User: An arginine juts from an alanine-rich helix of glutaredoxin 2 from Actinomycetes, and I have a nanobody design aimed at that surface.

The target sequence: MKATLGITLIGRQGCHLCEEAQNILAGVIARFAAENPLIEYVIDDVDVDSDLELRDKYSDEVPVLLINGQQVAFLKFDADRIYSRLGDFAKN

The starting nanobody: EVQLVESGGGLVQPGGSLRLSCAASGYTFSIDAIGWYRQAPGKGREFVAAILRGLPDSYADSVKGRFTISRDNSKNTVYLQMNSLRAEDTAVYYCAAITWIRSLRWYWGQGTQVTVSS

Here is the predicted structure of the unmutated complex.
């Protein structure tokens, strides 16, 4: 069975923490994908200010990481924890 | 674009050694991960080892302690040193690279056969 991971990074332009999170996520995704070549990845970058509903929900928490729609990290990203959570979602 | 060409496969006895080479060309500085994968008959393609940008090398559990991945940047070549070979290591070995720009993209070599048999 082929698993698909939806990875969504919610951020804001000019946000220092968002840039830092992007760098951490890029490394974690590269590592995970290299180790899991049969998984499909759908990766989205979302501007929190593009929609009032997003802004109401996430504005104070950006950067926010969702995996398959579930929030798994916000503000400061931990590479090892995110790597572990990718593994959890890939088992389904 | 990245192009990958494998070499070094062959027939070897159990317990023997073999070194695979993967020559990379094109936009090699954009590579975020490069490594080795293998596919035995009737099985899916599986991860063997990879060199990751800015991270320690990664190995599948089944090859730890026996296989070593390395790189010679002057030749744009990645190597897989395979020691203590076993029959279950028999497979087509593929070199593959991942680039991460706006989306994750894979580049695959054509494969090289490794056969471990008495």
């Amino acid at each position: 069975m082929k698993a698909t991971l939806g990875i969504t990074l919610i951020g804001r332009q000019g946000c220092h923490l968002c840039e830092e999170a992007q760098n951490i996520l890029a490394g974690v995704i590269a590592r995970f994908a290299a180790e899991n070549p049969l998984i499909e990845y759908v990766i989205d970058d979302v501007d929190v200010d593009s929609d009032l509903e997003l802004r109401d929900k996430y504005s104070d928490e950006v950067p926010v990481l969702l995996i398959n729609g579930q929030q798994v990290a916000f503000l400061k990203f931990d590479a090892d924890r995110i790597y572990s959570r990718l593994g959890d979602f890939a088992k389904n | 674009e990245v192009q990958l060409v494998e070499s070094g496969g062959g027939l070897v006895q159990p317990g023997g050694s073999l070194r695979l080479s993967c020559a990379a060309s094109g936009y090699t500085f954009s590579i975020d991960a490069i490594g080795w994968y293998r596919q035995a008959p009737g099985k899916g393609r599986e991860f063997v080892a990879a060199i990751l940008r800015g991270l320690p090398d990664s190995y599948a559990d089944s090859v730890k302690g026996r296989f070593t991945i390395s790189r010679d940047n002057s030749k744009n070549t990645v190597y897989l040193q395979m020691n203590s070979l076993r029959a279950e290591d028999t497979a087509v070995y593929y070199c593959a690279a991942i680039t991460w720009i706006r989306s994750l993209r894979w580049y695959w070599g054509q494969g090289t056969q490794v056969t471990v048999s008495s």

How do the two meet?

Expert: Every structure and binding effect discussed here is computed, and none is measured. Numbering is sequential along each chain, with no antibody scheme.

The arginine is the target's Arg31, and Leu52 in the binder's CDR2 loop lies against it. Ser58, in the same loop, hydrogen-bonds to target Glu35. From the framework, Phe47 covers target Ala34 and Glu35, Tyr37 hydrogen-bonds to the Ala34 backbone, and both Tyr37 and Trp108 meet target Pro37.

In CDR3, Ile98 rests on the target's Ala33 and Ala34, Trp100 on its Ala26, Ile29 and Ile43, Leu104 on its Tyr41, and Trp106 on its Ala33 and Pro37. Each step mutates the best design so far and is compared with it.

User: What does D32G do?

Expert: D32G is predicted to weaken binding. Asp32 in CDR1 only grazes target Ala30, as does glycine. Elsewhere, binder Leu104 gains contact with target Ile43, while binder Ser58 loses its packing against Glu35. Glycine may loosen the loop and let the interface shift.

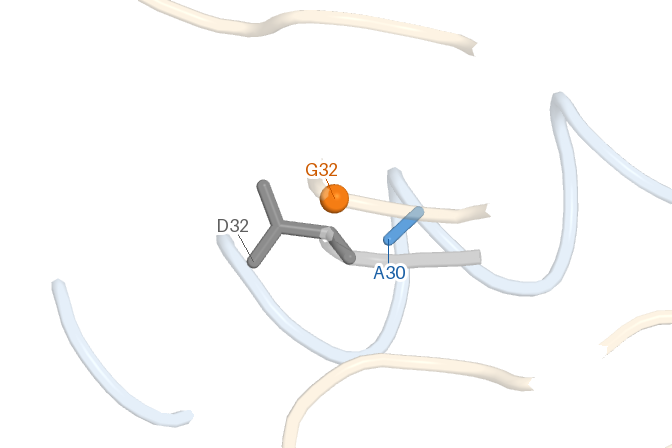
D32G beside target Ala30, with the old side chain in gray, the new in orange and the target's residues in blue. Throughout, dashed lines are the polar contacts of just the one model drawn; the text goes by what most predictions agree on, which may be fewer bonds.

User: And D32G together with S58N?

Expert: That pair is far inferior by the score. No reliable bound arrangement emerges, so the new contacts are unknown. Beyond the CDR1 change, it replaces the serine that hydrogen-bonds to target Glu35, which may account for the larger drop.

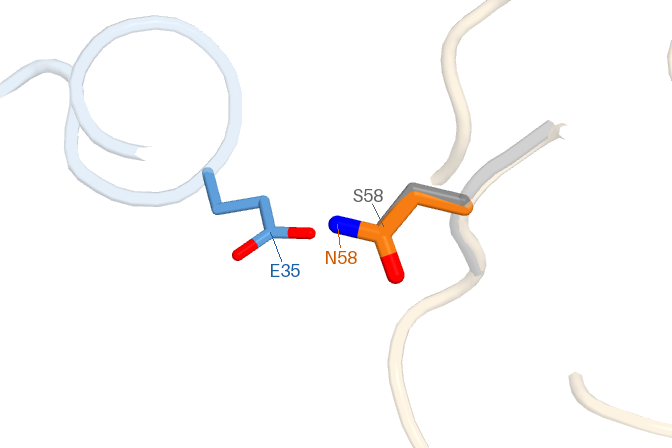
S58N near target Glu35, with the variant overlaid on the earlier design's pose.

User: What about D32N?

Expert: D32N is expected to hurt. Asparagine brushes target Ala30 just as aspartate does, so the contacts don't explain it. The two are similar in size, which suggests that the negative charge matters here.

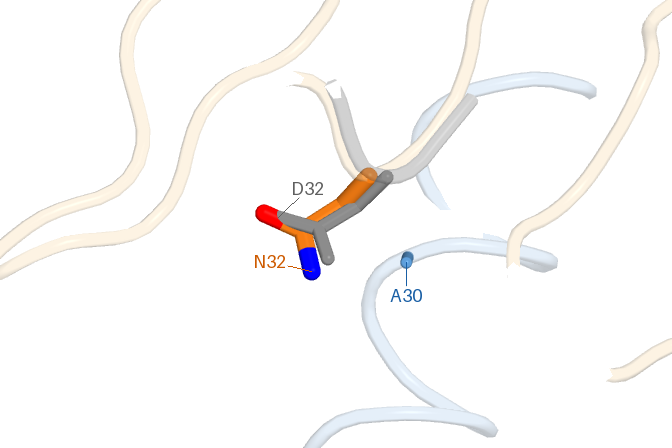
D32N next to target Ala30.

User: How do L52W and L104P fare?

Expert: Together they are predicted to weaken binding greatly. The original leucines lie against target Arg31 and Tyr41, respectively, but the variant cannot be placed with confidence. Tryptophan could crowd the helix, and proline could distort CDR3, though this step doesn't separate the two.

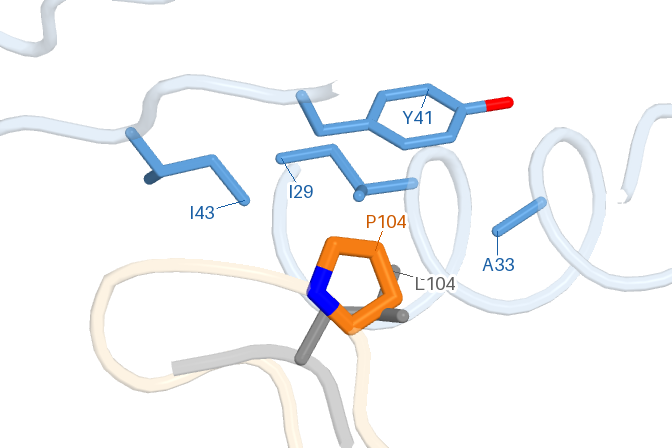
L104P with target Ile29, Ala33, Tyr41 and Ile43.

User: What happens with A50D and S58R?

Expert: These CDR2 mutations are expected to hurt badly, and the binder's position becomes uncertain. Its Ala50 lightly touches target Ala34, a nonpolar neighbor that offers aspartate no partner. Arginine could in principle pair with target Glu35, but it may be too long for the place where serine makes its hydrogen bond.

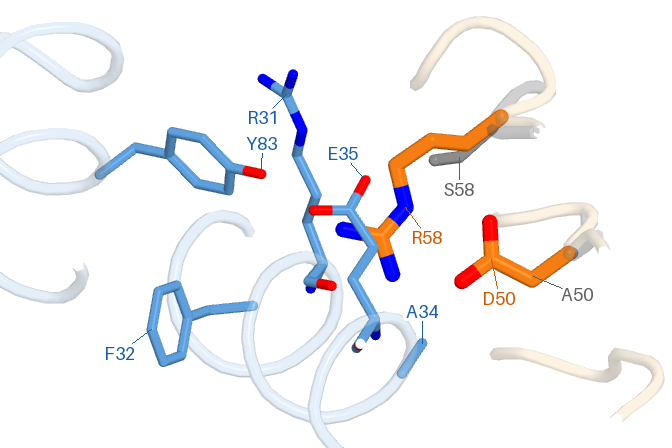
S58R and A50D overlaid on the earlier pose, near target Arg31, Ala34 and Glu35.

User: And A33Y in the binder?

Expert: By the score, A33Y is far inferior. The binder's own Ala33, in CDR1, sits just within reach of target Ala30 and Ala34, and tyrosine there leaves no dependable model of the complex. A light contact may mark a narrow gap with no space for a ring.

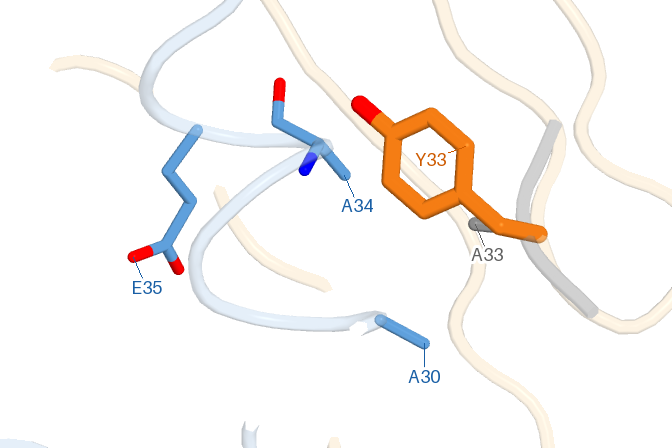
A33Y overlaid on the earlier pose, beside target Ala30, Ala34 and Glu35.

User: What does S58N do by itself?

Expert: Alone, it is predicted to weaken binding sharply. Ser58 both lies against target Glu35 and hydrogen-bonds to it, whereas the asparagine variant has no trustworthy placement. Asparagine can also donate hydrogen bonds, so serine's short reach and geometry probably count. This mutation could explain the large loss when it accompanies D32G.

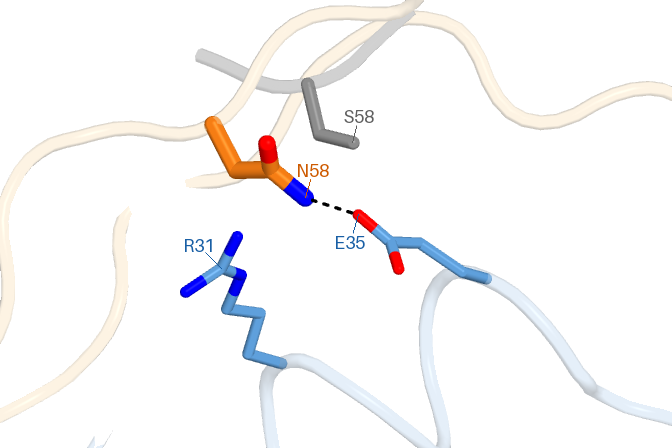
S58N with target Arg31 and Glu35.

User: How about L104V?

Expert: L104V is expected to hurt a great deal. Leu104 extends from CDR3 to Tyr41 on a target strand, and with valine the predicted complex is unreliable. Valine is also hydrophobic, but it is shorter and branches next to the backbone, a shape that may suit this loop poorly.

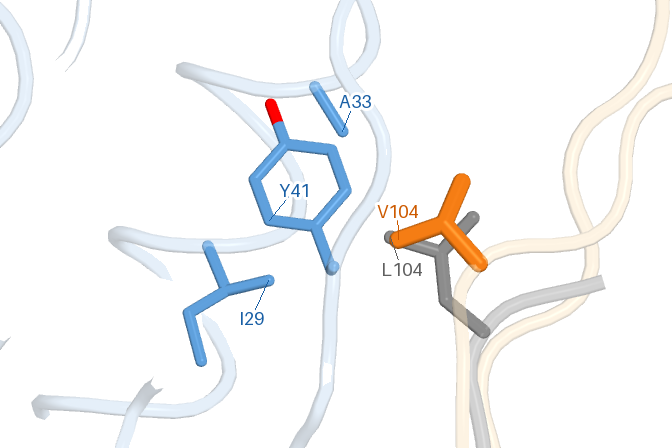
L104V with target Ile29, Ala33 and Tyr41.

User: What comes of L52F with I98N?

Expert: The variant is far inferior by the score, and its contacts cannot be assigned. Phenylalanine adds bulk where Leu52 meets target Arg31. Asparagine puts a polar amide where Ile98 covers target Ala33 and Ala34, whose methyl groups cannot hydrogen-bond. Either could be responsible.

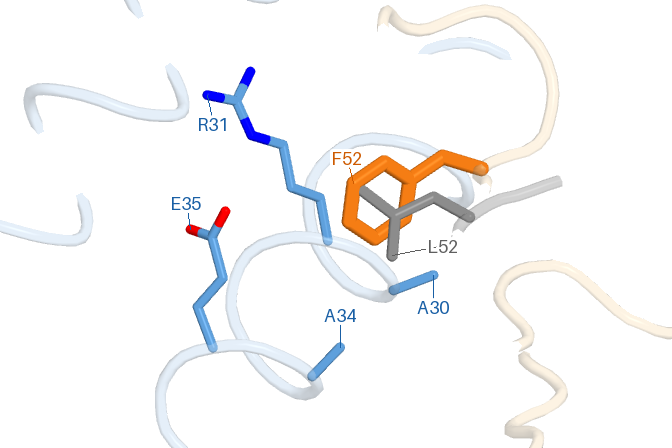
L52F with target Ala30, Arg31, Ala34 and Glu35.

User: And A33F?

Expert: A33F is predicted to weaken binding severely. The alanine's light contacts with target Ala30 and Ala34 give way to an uncertain placement. Phenylalanine lacks tyrosine's hydroxyl yet also fares badly, which points to the ring's bulk.

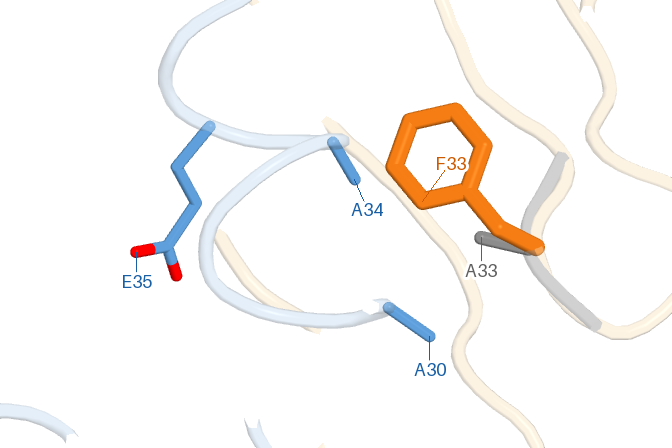
A33F overlaid on the earlier pose, near target Ala30, Ala34 and Glu35.

User: What about A33W plus I98F?

Expert: This combination is expected to hurt heavily, and it yields no convincing complex. The binder's Ala33 and Ile98 both face target Ala34, so enlarging them could hold the nanobody away from the helix. Their separate shares are unknown.

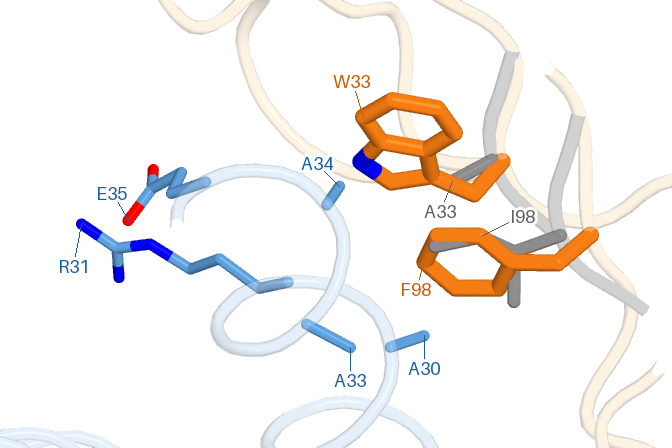
I98F and A33W overlaid on the earlier pose, facing target Ala30, Ala33 and Ala34.

User: How do L55I and L104I compare?

Expert: They are far inferior by the score. In CDR2, Ile55 skims target Gly27 and Arg31 as leucine does. Binder Ile104 keeps target Tyr41 and adds Ile29 and Ile43, and binder Trp100 gains target Ala30, but Ser58 stops packing against target Glu35. That loss, or isoleucine's branching near the backbone, may contribute. Extra contacts evidently don't guarantee a better prediction.

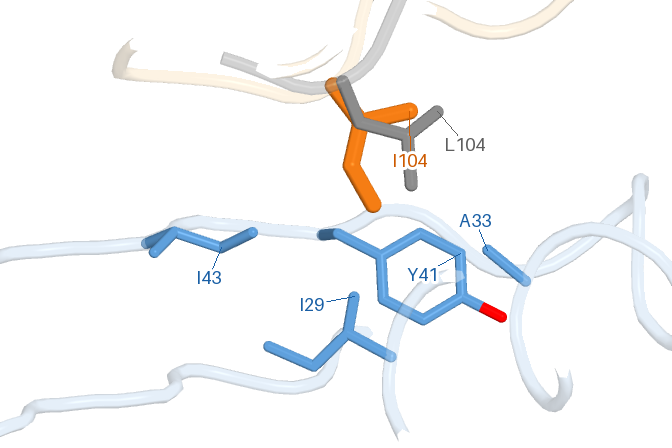
L104I among target Ile29, Ala33, Tyr41 and Ile43.

User: What do I98W and W106F do?

Expert: These CDR3 mutations are predicted to weaken binding greatly, with no clear docking position. Both original residues rest on target Ala33, with Ile98 also covering its Ala34 and Trp106 its Pro37. Enlarging one and shrinking the other may spoil the fit around the helix end. The starting design is still the best design so far.

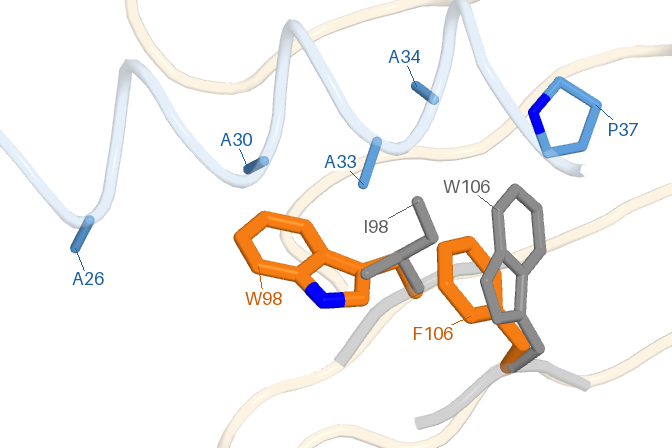
I98W and W106F overlaid on the earlier pose, near target Ala33, Ala34 and Pro37.

User: And L55P?

Expert: L55P is predicted to strengthen binding, and it is carried forward. Leu55 grazes target Gly27 and Arg31, while proline grazes only Arg31. Next door, however, the backbone of binder Pro56 gains a hydrogen bond to Arg31. Proline restricts the backbone, so it may hold CDR2 in a shape that offers a carbonyl oxygen to the arginine.

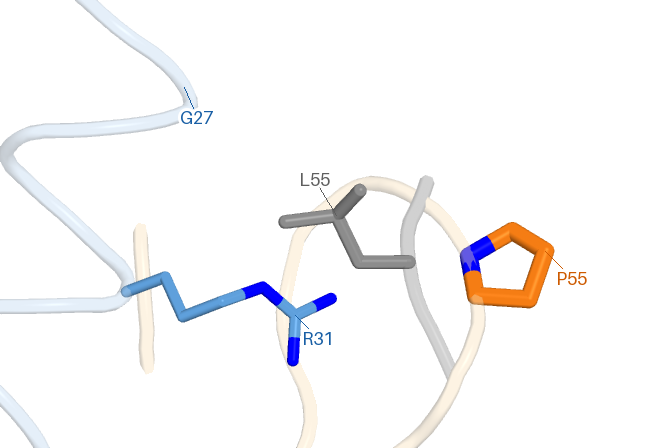
L55P beside target Gly27 and Arg31.

User: What does D32N do with Pro55 in place?

Expert: Here it is far inferior by the score. Aspartate and asparagine again make only faint contact with target Ala30, leaving the loss unexplained. Aspartate may support the loop's shape or contribute through longer-range electrostatics.

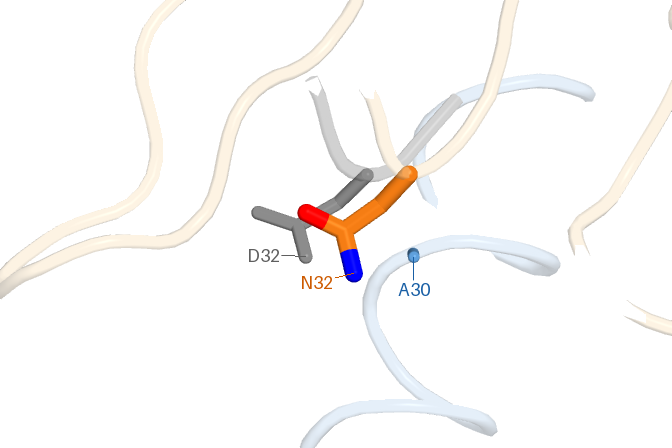
D32N near target Ala30.

User: How about R102G?

Expert: R102G is expected to hurt substantially. Arg102 in CDR3 has no consistent target contact, while glycine forms a backbone-to-backbone hydrogen bond with target Ile43, and the whole binder shifts. Its Tyr37 moves its hydrogen bond from the backbone of target Ala34 to that of Ala30 and leaves Pro37. Its Phe47 trades target Ala34 for Arg31, and its Leu52 picks up target Asn23. The new bond apparently fails to repay the displaced framework contacts.

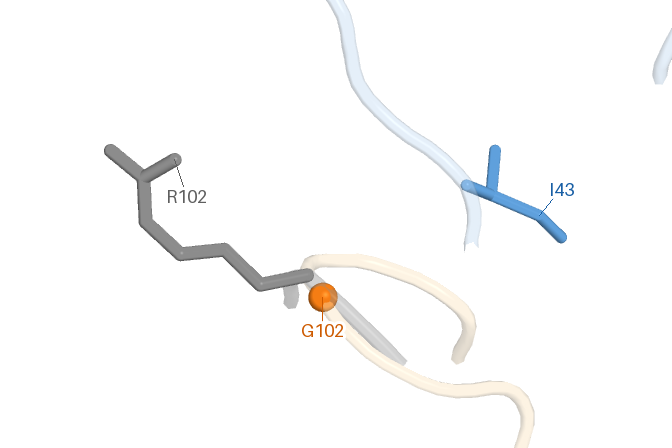
R102G beside target Ile43, with the old binder overlaid on the new pose.

User: What happens with A33E and A50L?

Expert: The pair is predicted to weaken binding markedly, and no credible placement results. Both binder alanines lightly touch target Ala34, and the one in CDR1 also reaches target Ala30. Larger side chains probably crowd this approach, and glutamate may add the cost of burying a charge.

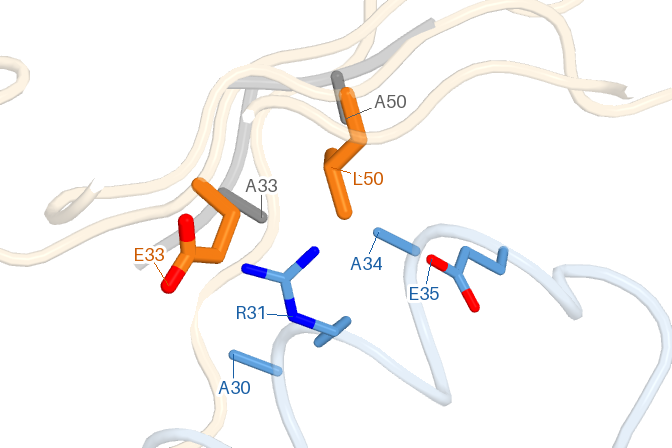
A33E and A50L overlaid on the earlier pose, near target Ala30, Arg31, Ala34 and Glu35.

User: And D57Y with S58T?

Expert: By the score, that variant is far inferior, with contacts too uncertain to describe. In CDR2, Asp57 brushes target Arg31, so tyrosine may remove a useful attraction between charges. Threonine keeps a hydroxyl like the one Ser58 offers target Glu35, but adds a methyl that could interfere. Neither mutation is isolated here.

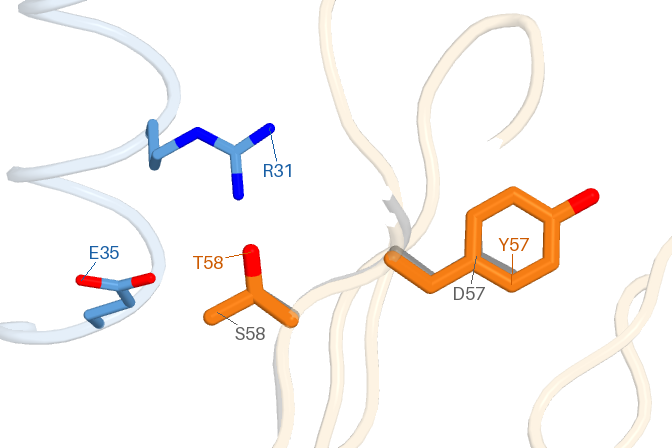
S58T and D57Y overlaid on the earlier pose, beside target Arg31 and Glu35.

User: What about L52I and W100I?

Expert: Together they are expected to help, and both are kept. Ile52 retains the leucine's contact with target Arg31 and adds Ala30. Ile100 gives up the tryptophan's contacts with target Ala26 and Ile43, keeps Ile29 and gains Ala30. The backbones of binder Gly54 and Pro55 also form new hydrogen bonds to Arg31. The pair may let the loops settle closer around the helix, though neither mutation can take the credit alone.

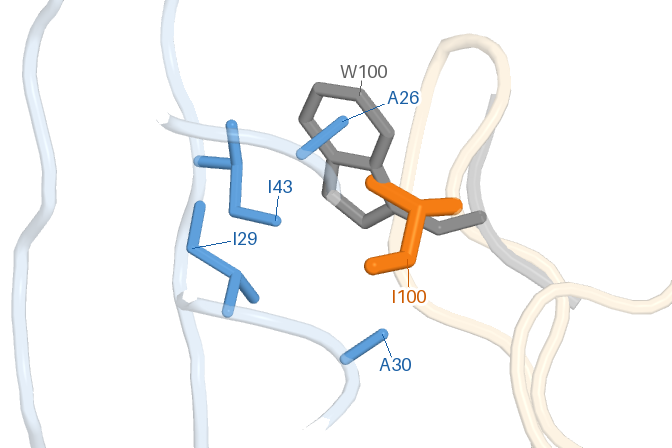
W100I with target Ala26, Ile29, Ala30 and Ile43.

User: Which design is best overall?

Expert: The one carrying L52I, L55P and W100I. It is far superior to the start by the score, and its interface is predicted with confidence.

Its sequence: EVQLVESGGGLVQPGGSLRLSCAASGYTFSIDAIGWYRQAPGKGREFVAAIIRGPPDSYADSVKGRFTISRDNSKNTVYLQMNSLRAEDTAVYYCAAITIIRSLRWYWGQGTQVTVSS

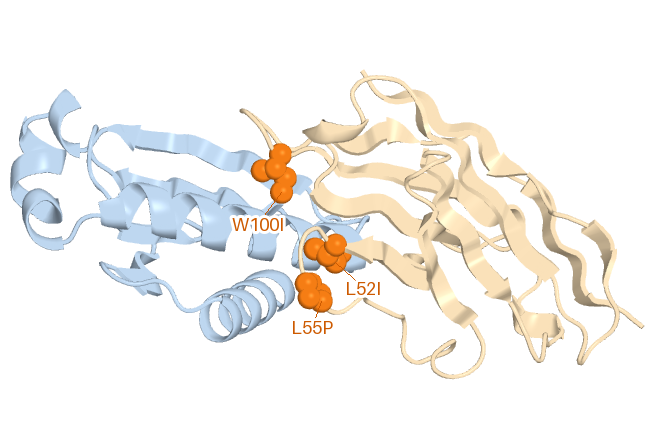
The final complex, with the target in pale blue, the binder in pale orange and the side chains changed by L52I, L55P and W100I as orange spheres.

User: So what does this target want from a binder?

Expert: The predictions favor a close hydrophobic fit along the helix. Isoleucines at binder positions 52, 98 and 100 cover target Ile29, Ala30, Arg31, Ala33 and Ala34. The binder's aromatic Tyr37, Phe47 and Trp106 surround the helix end and target Pro37, with Tyr37 hydrogen-bonded to the Ala34 backbone. Leucine is the preferred residue tried at binder position 104, against target Tyr41.

They also favor two polar anchors: a small serine at binder position 58 for target Glu35, and a CDR2 turn of Gly54, Pro55 and Pro56 that offers its backbone to target Arg31.

The predictions argue against aromatic rings at binder position 33, asparagine at 58, valine at 104, and glycine or asparagine in place of Asp32. Glycine at 102 is disfavored too, even though the arginine it replaces has no steady target contact. Larger residues at 50 and aromatics at 52 or 98 also look unpromising, but that evidence comes only from paired mutations.